Researcher: What surface does this nanobody cover on its target, a bacterial WYL domain-containing protein?

The target sequence is: MANHYEIFISAIHGMKQVKITFDSKEKGIIERICIPFDFGQSRRYKDGLDRFHFYDLDSPDGKHNLSILPEQLHGLEIIEIPFEPKDYVNWTPNWIVVRDWGLYS

The starting nanobody is: QVQLQESGGGLVQPGGSLRLSCAASGFTFSSNLMYWVRQAPEKGLEWVSTIVSSGSYTYYKDSVKGRFTVSRDNAKNTLYLQMNSLKPEDAAQYYCATVLYGKGGRGYRGQGTQVTVSS

This is the structural model for those sequences.
Amino acid sequence: MANHYEIFISAIHGMKQVKITFDSKEKGIIERICIPFDFGQSRRYKDGLDRFHFYDLDSPDGKHNLSILPEQLHGLEIIEIPFEPKDYVNWTPNWIVVRDWGLYS
Amino acid sequence: QVQLQESGGGLVQPGGSLRLSCAASGFTFSSNLMYWVRQAPEKGLEWVSTIVSSGSYTYYKDSVKGRFTVSRDNAKNTLYLQMNSLKPEDAAQYYCATVLYGKGGRGYRGQGTQVTVSS
């Protein structure tokens, strides 16, 4: 549990893609390659619970935002494939997790 | 209940050094990743450094790399920031901070300690 949060934060600082294993309600346990975005309360879910927020790069249904409760997250691994925030952040961000992403901080 | 108390700020000349401390209580310090952030007058909050719970990995904003060193002593529940080669742009109120699970994504930070760099 605590290791997932620290690995997630490390990936944000390192601007590295991650491989996640999680319990999808619809599909059971699955893996995805993602961009790590943020950790905290979701704007979509009004339950006040913290979630890991990702951009899913390899869903067969297309790339999309993905928000996962900590208990749904079974594995989190940094892969040594970098990303550039400019390619994925097309809004003015207001991150809960502080970072130095240049213009996209 | 959660308490973070920063100390060690002061006035130094450009090129000088300061060591900041942050005393923590009210949570399990050794299980939590810690941050240093700073805020200059009329500016937004700026991330400075992160250290993982064990202290084995550290991260720095690019402009402070090589000048600042974050460390922690888990036996004393204390976080440190060694600041060397200080520049006028480093002048700010410095805060230690953490995010605790199950607290609705809420961050905790102390009252801060002022770092002033002047010629």

Modeller: It covers a helical face made of target Y5, E6, I9, S10, H13 and G14, along with F39 on a strand and loop residues G48 to D50 and V97 to D100. The binder's CDR1 and CDR2 lie against the helix, its CDR3 reaches Y5, F39 and D50, and its framework meets H13 and the loop around D100. All the structures and outcomes here are predictions rather than measurements, so real binding may differ.

Researcher: With the starting nanobody as the working design, what does L33K do?

Modeller: Predicted binding is greatly reduced. Binder L33, in CDR1, rests against target E6 and I9, whereas the lysine variant has no reliable placement on the target. Lysine might seem a natural partner for E6, but it probably brings a charge into a spot where I9 favors a nonpolar neighbor.

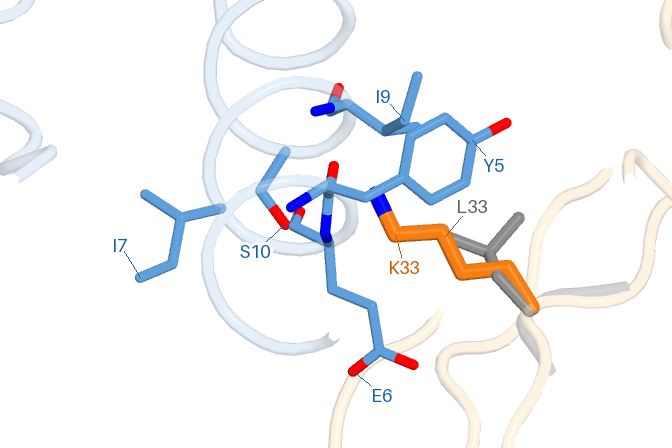
L33K is overlaid on the earlier design's pose, with the old side chain in gray, the new one in orange, and target Y5, E6, I7, I9 and S10 in blue. Each close-up shows one of several predicted models, with close polar atoms joined by dashes; only those that persist from model to model count as bonds in the text.

Researcher: What about T50Y, in CDR2?

Modeller: It is a far poorer predicted binder. Binder T50 sits against target H13 and hydrogen-bonds to it, and with tyrosine no convincing complex emerges. Both side chains carry a hydroxyl, but tyrosine holds it much farther out, on a ring that may not fit.

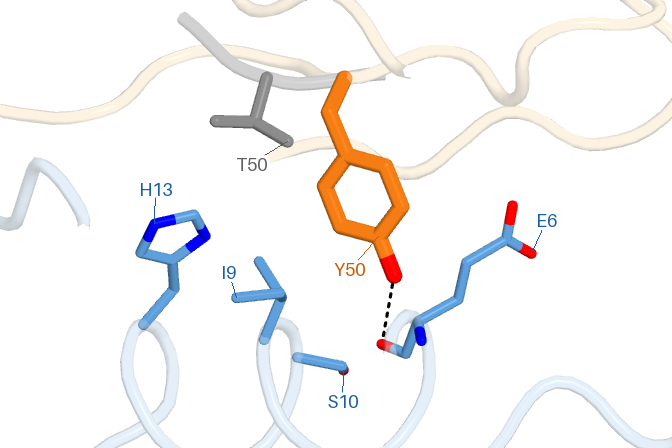
T50Y is shown with target E6, I9, S10 and H13.

Researcher: How does L33S fare?

Modeller: Predicted binding is sharply reduced, and the binder's position becomes uncertain. Serine is short and polar, so it presumably cannot cover target E6 and I9 as leucine does.

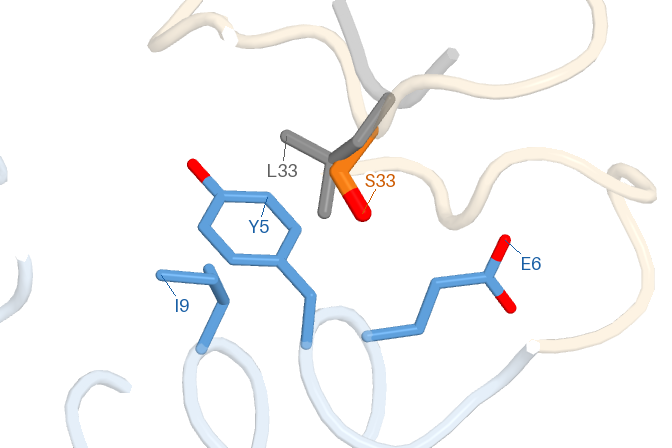
L33S appears beside target Y5, E6 and I9.

Researcher: And V52A?

Modeller: This variant is a poorer predicted binder. Binder V52, in CDR2, leans on target E6, while alanine only grazes it. Even a charged residue like glutamate has a carbon stem to pack against, and losing that contact is the likely cost.

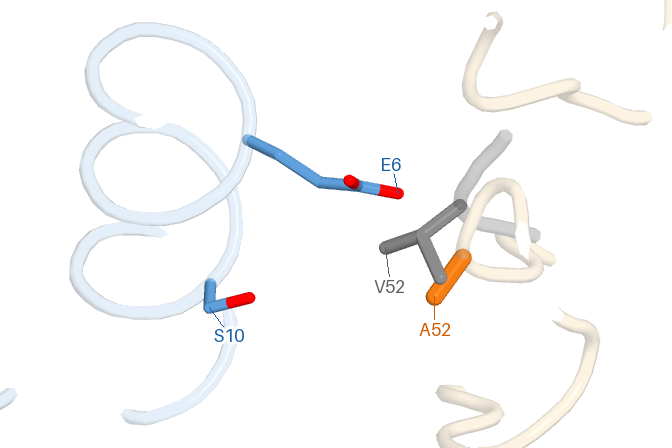
V52A is shown with target E6 and S10.

Researcher: What happens next door with S53Y?

Modeller: Predicted binding is greatly reduced. Binder S53 hydrogen-bonds to target E6 through its backbone and its side chain, but the tyrosine variant cannot be placed with confidence. A large ring probably prevents the close approach those bonds require.

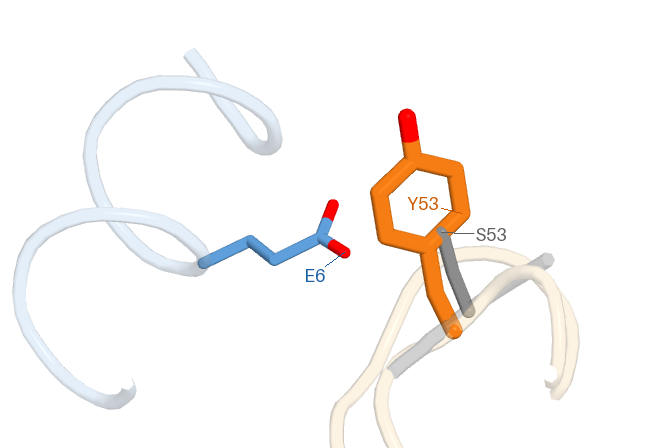
S53Y appears with target E6.

Researcher: What does L33A give?

Modeller: A much poorer predicted binder, with no dependable pose. Alanine is nonpolar but lacks leucine's reach toward target E6 and I9, which suggests that this position has to fill space as well as avoid polarity.

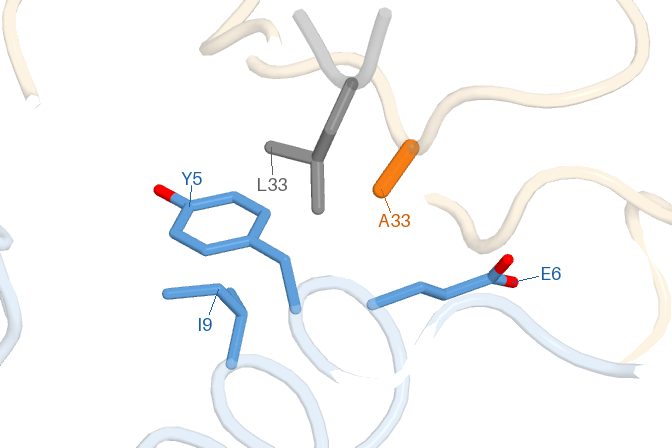
L33A is shown near target Y5, E6 and I9.

Researcher: In CDR3, what is the effect of Y101S?

Modeller: Predicted binding is strongly reduced. Binder Y101 lies against target Y5 and F39 and hydrogen-bonds to the backbone of Y5. With serine there is no trustworthy arrangement of the complex, plausibly because so small a side chain leaves those aromatic rings uncovered.

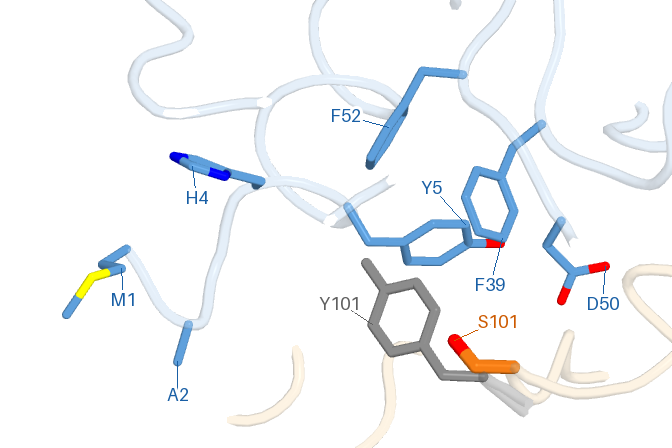
Y101S appears among target residues including Y5, F39, D50 and F52.

Researcher: And Y101F?

Modeller: Predicted binding is essentially unchanged, and the working design keeps tyrosine. Phenylalanine stays against target F39 but gives up the hydrogen bond and the packing with Y5. The tyrosine hydroxyl therefore seems dispensable, and nonpolar contact may matter more.

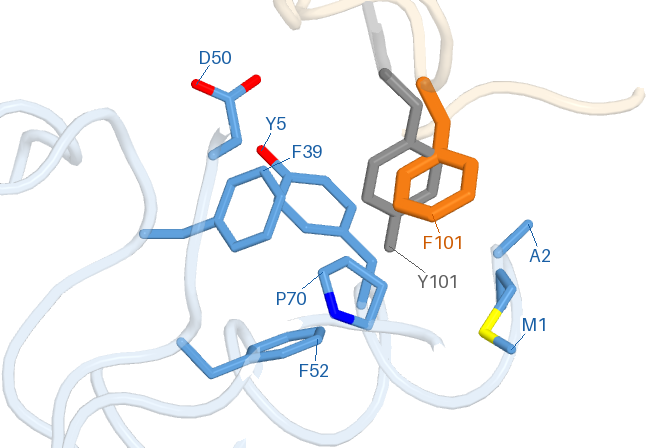
Y101F is shown with target residues including Y5, F39, F52 and P70.

Researcher: How does S53G compare with the working design?

Modeller: It is a far poorer predicted binder. Serine's hydrogen bonding to target E6 gives way to an uncertain pose. Glycine cannot be too bulky, so the likelier causes are the missing hydroxyl and a looser backbone.

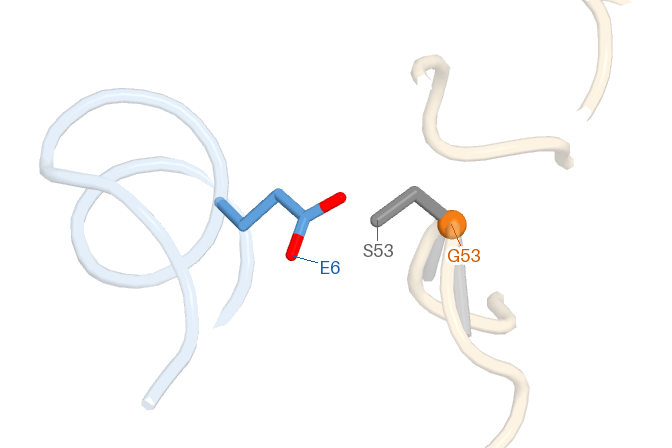
S53G is shown beside target E6.

Researcher: What about Y101P?

Modeller: Predicted binding is reduced. Proline still touches target Y5 and F39, without the hydrogen bond to the Y5 backbone. Phenylalanine loses that bond at no apparent cost, so the contacts alone do not explain this result. Proline's rigid backbone may suit the loop poorly.

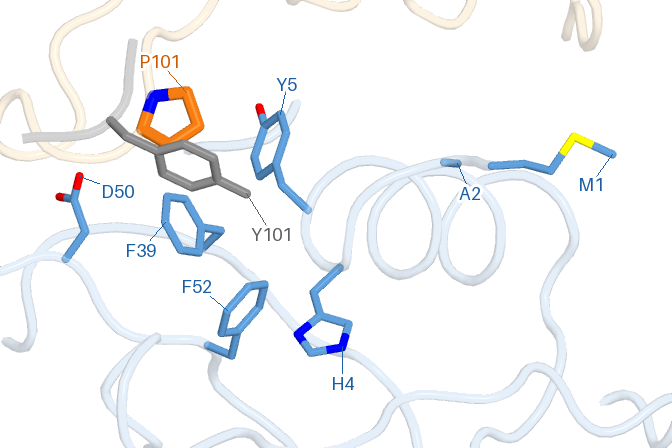
Y101P appears with target residues including H4, Y5, F39 and D50.

Researcher: Farther along CDR3, what does G104L do?

Modeller: It leaves predicted binding about the same. Binder G104 only brushes target Q41, G48 and D50, and leucine finds no lasting contact, so its added bulk apparently goes unused. The starting nanobody remains the working design.

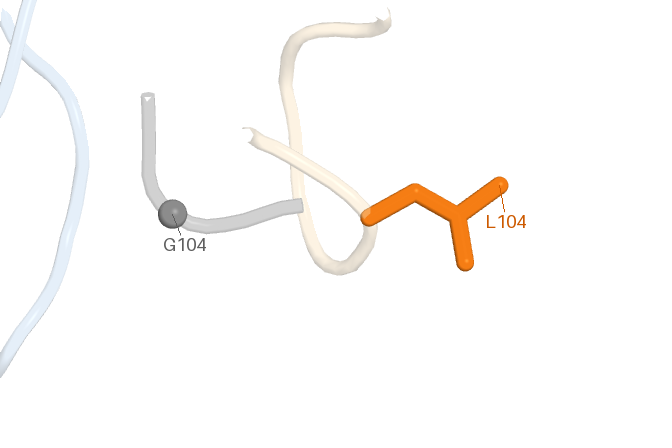
G104L is shown with the old binder overlaid on the new pose and no target residue close enough to draw.

Researcher: And Y101I?

Modeller: Predicted binding is improved, and Y101I enters the working design. Isoleucine keeps the contacts with target Y5 and F39 while dropping the hydrogen bond. Proline has the same partners, so the gain probably lies in the fit: a compact, branched side chain may settle against these rings without constraining the backbone as proline does.

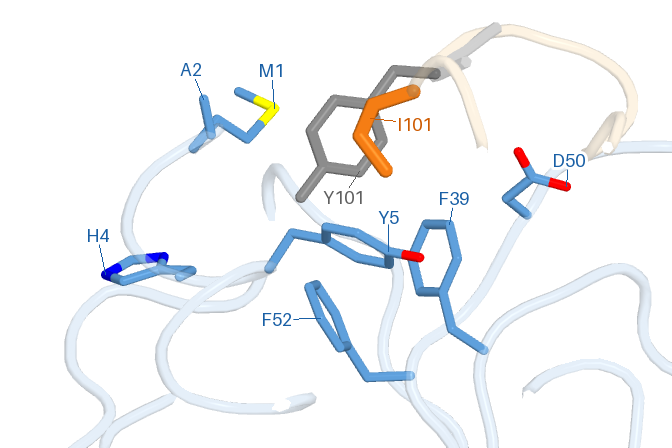
Y101I is shown among target residues including Y5, F39, D50 and F52.

Researcher: On that background, how does G104Y fare?

Modeller: It is a better predicted binder. Glycine here merely skims target D50, whereas tyrosine lies against G48 and L49, extending the interface along that loop. A flat ring may suit the exposed backbone around G48 better than leucine does, although the leucine variant also differs at binder position 101. The working design now carries Y101I+G104Y.

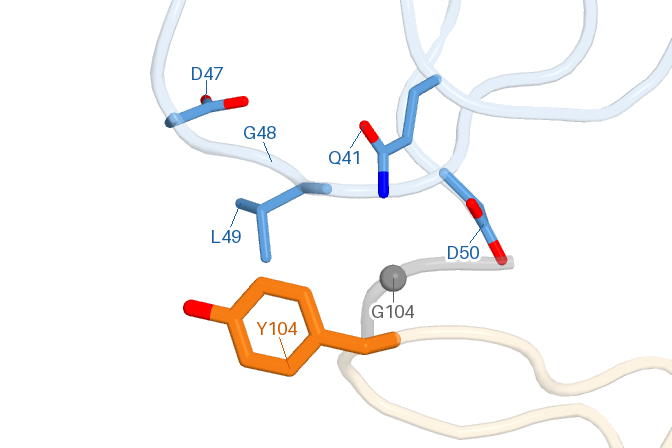
G104Y appears with target Q41, D47, G48, L49 and D50.

Researcher: What does S53F do?

Modeller: Predicted binding is greatly reduced, and no reliable pose remains. Phenylalanine adds bulk and has no hydroxyl to offer target E6. Together with the tyrosine and glycine variants, this points to a need for a small hydrogen-bond donor.

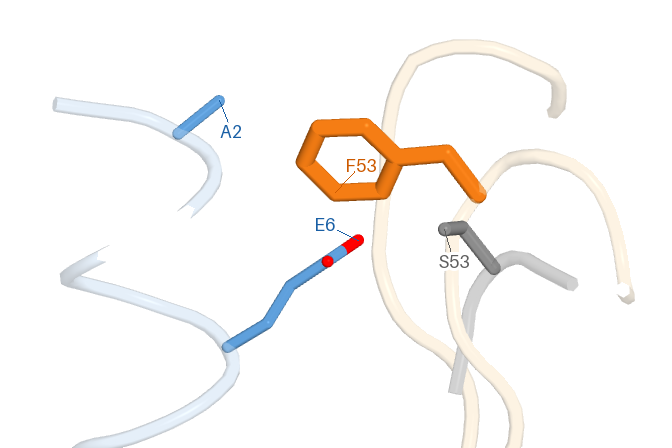
S53F is shown with target A2 and E6.

Researcher: And L33Y?

Modeller: That makes a much poorer predicted binder. Leucine's packing against target E6 and I9 is replaced by a complex too uncertain to read. Smaller residues fare badly here, but extra size is no remedy, perhaps because a rigid ring crowds the helix.

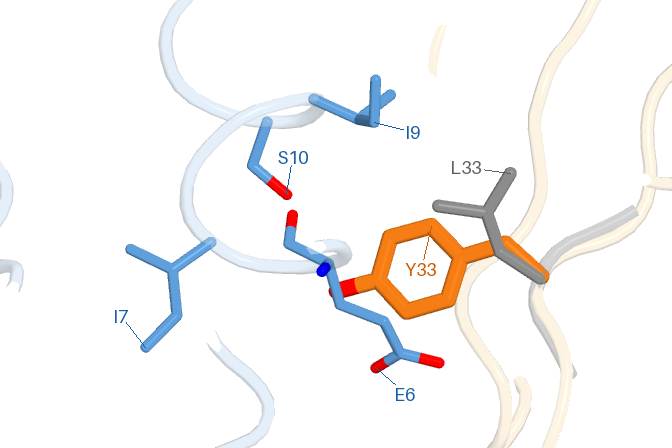
L33Y is overlaid on the earlier design's pose beside target E6, I7, I9 and S10.

Researcher: What is the effect of G105A?

Modeller: Predicted binding is improved. Binder G105, in CDR3, hydrogen-bonds through its backbone to target D50. Alanine preserves that bond and adds a contact with F39. Its methyl group likely covers more of that ring, and it may also steady the loop. The working design becomes Y101I+G104Y+G105A.

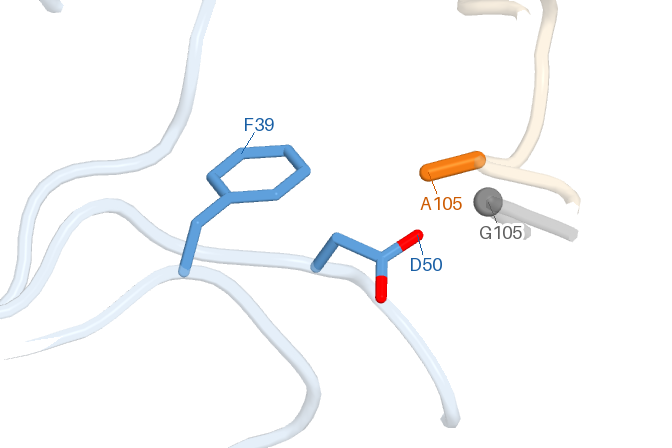
G105A appears with target F39 and D50.

Researcher: What happens with I101Y, which restores the starting residue?

Modeller: Predicted binding is sharply reduced, so isoleucine stays. Binder I101 contacts target Y5 and F39, while the restored tyrosine meets M1, F39 and P70 and does not regain its hydrogen bond to Y5. Elsewhere, binder Y59 gains a hydrogen bond to target S10, which does not make up the difference. The altered CDR3 may no longer let tyrosine sit as it does in the starting nanobody.

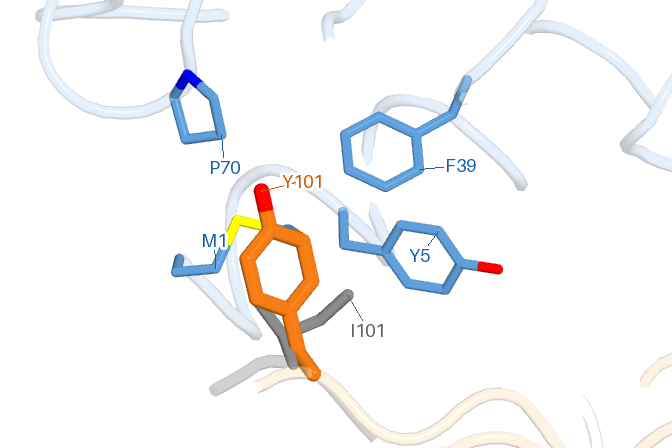
I101Y is shown with target M1, Y5, F39 and P70.

Researcher: How about L33H?

Modeller: It is a far poorer predicted binder, with no well-defined placement. Histidine's flat, polar ring is probably a bad substitute for leucine's branched hydrocarbon against target E6 and I9. The working design keeps leucine.

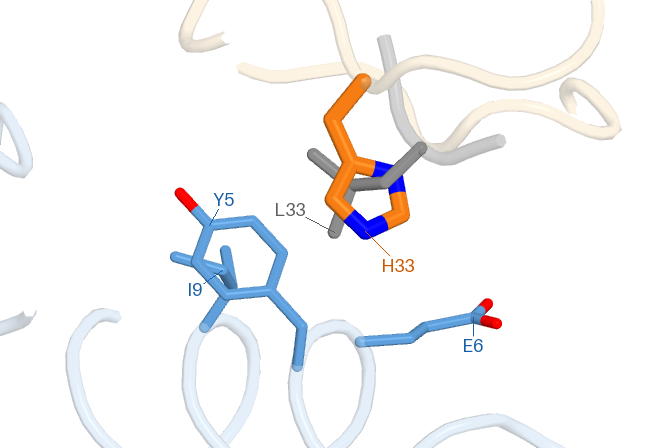
L33H appears beside target Y5, E6 and I9.

Researcher: Which design comes out best overall?

Modeller: The one carrying Y101I+G104Y+G105A, all in CDR3. It is a far better predicted binder than the starting nanobody, and its interface is modelled with confidence.

Its sequence is: QVQLQESGGGLVQPGGSLRLSCAASGFTFSSNLMYWVRQAPEKGLEWVSTIVSSGSYTYYKDSVKGRFTVSRDNAKNTLYLQMNSLKPEDAAQYYCATVLIGKYARGYRGQGTQVTVSS

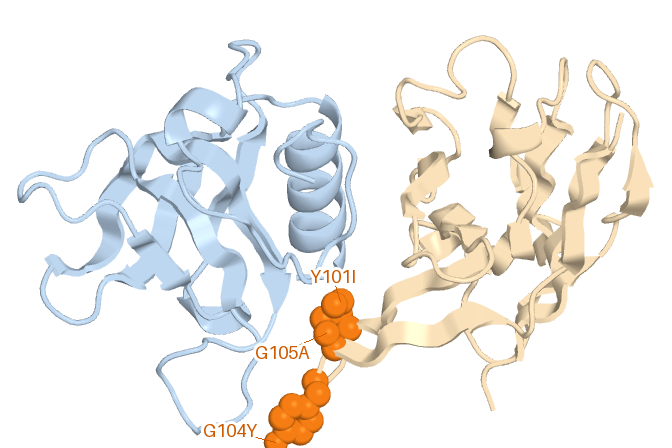
The whole final complex shows the target in pale blue and the binder in pale orange, with the side chains of Y101I+G104Y+G105A as orange spheres.

Researcher: So what does this target want from a binder?

Modeller: Along the helix, the predictions favor closely fitted side chains of modest size. That means binder L33 against target E6 and I9, V52 against E6, and small hydroxyl residues, S53 and T50, hydrogen-bonding to E6 and H13 respectively. They disfavor rings at binder positions 33, 50 and 53, a charged or polar residue at 33, and smaller side chains at 33, 52 and 53.

Around target Y5 and F39, they favor compact nonpolar residues: isoleucine at binder position 101, rather than serine, proline or tyrosine, and alanine at 105, with its backbone still bonded to target D50. Tyrosine is also preferred at binder position 104, though its contact with target G48 and L49 is not a steady feature of the final model, so its role is less certain.

The rest of the modelled interface pairs binder Y35 with target Y5 and I9, binder V99 with Y5, and binder Y59 with S10 and H13. In the framework, W47 lies against target H13 and V98 to D100, K61 forms a salt bridge with D100, and D62 bonds to D100 through its backbone despite their like charges. No variant changes these positions, so their preferences remain open. Overall, the predictions favor preserving the close fit on the helix while CDR3 covers the aromatic patch with well-shaped nonpolar side chains.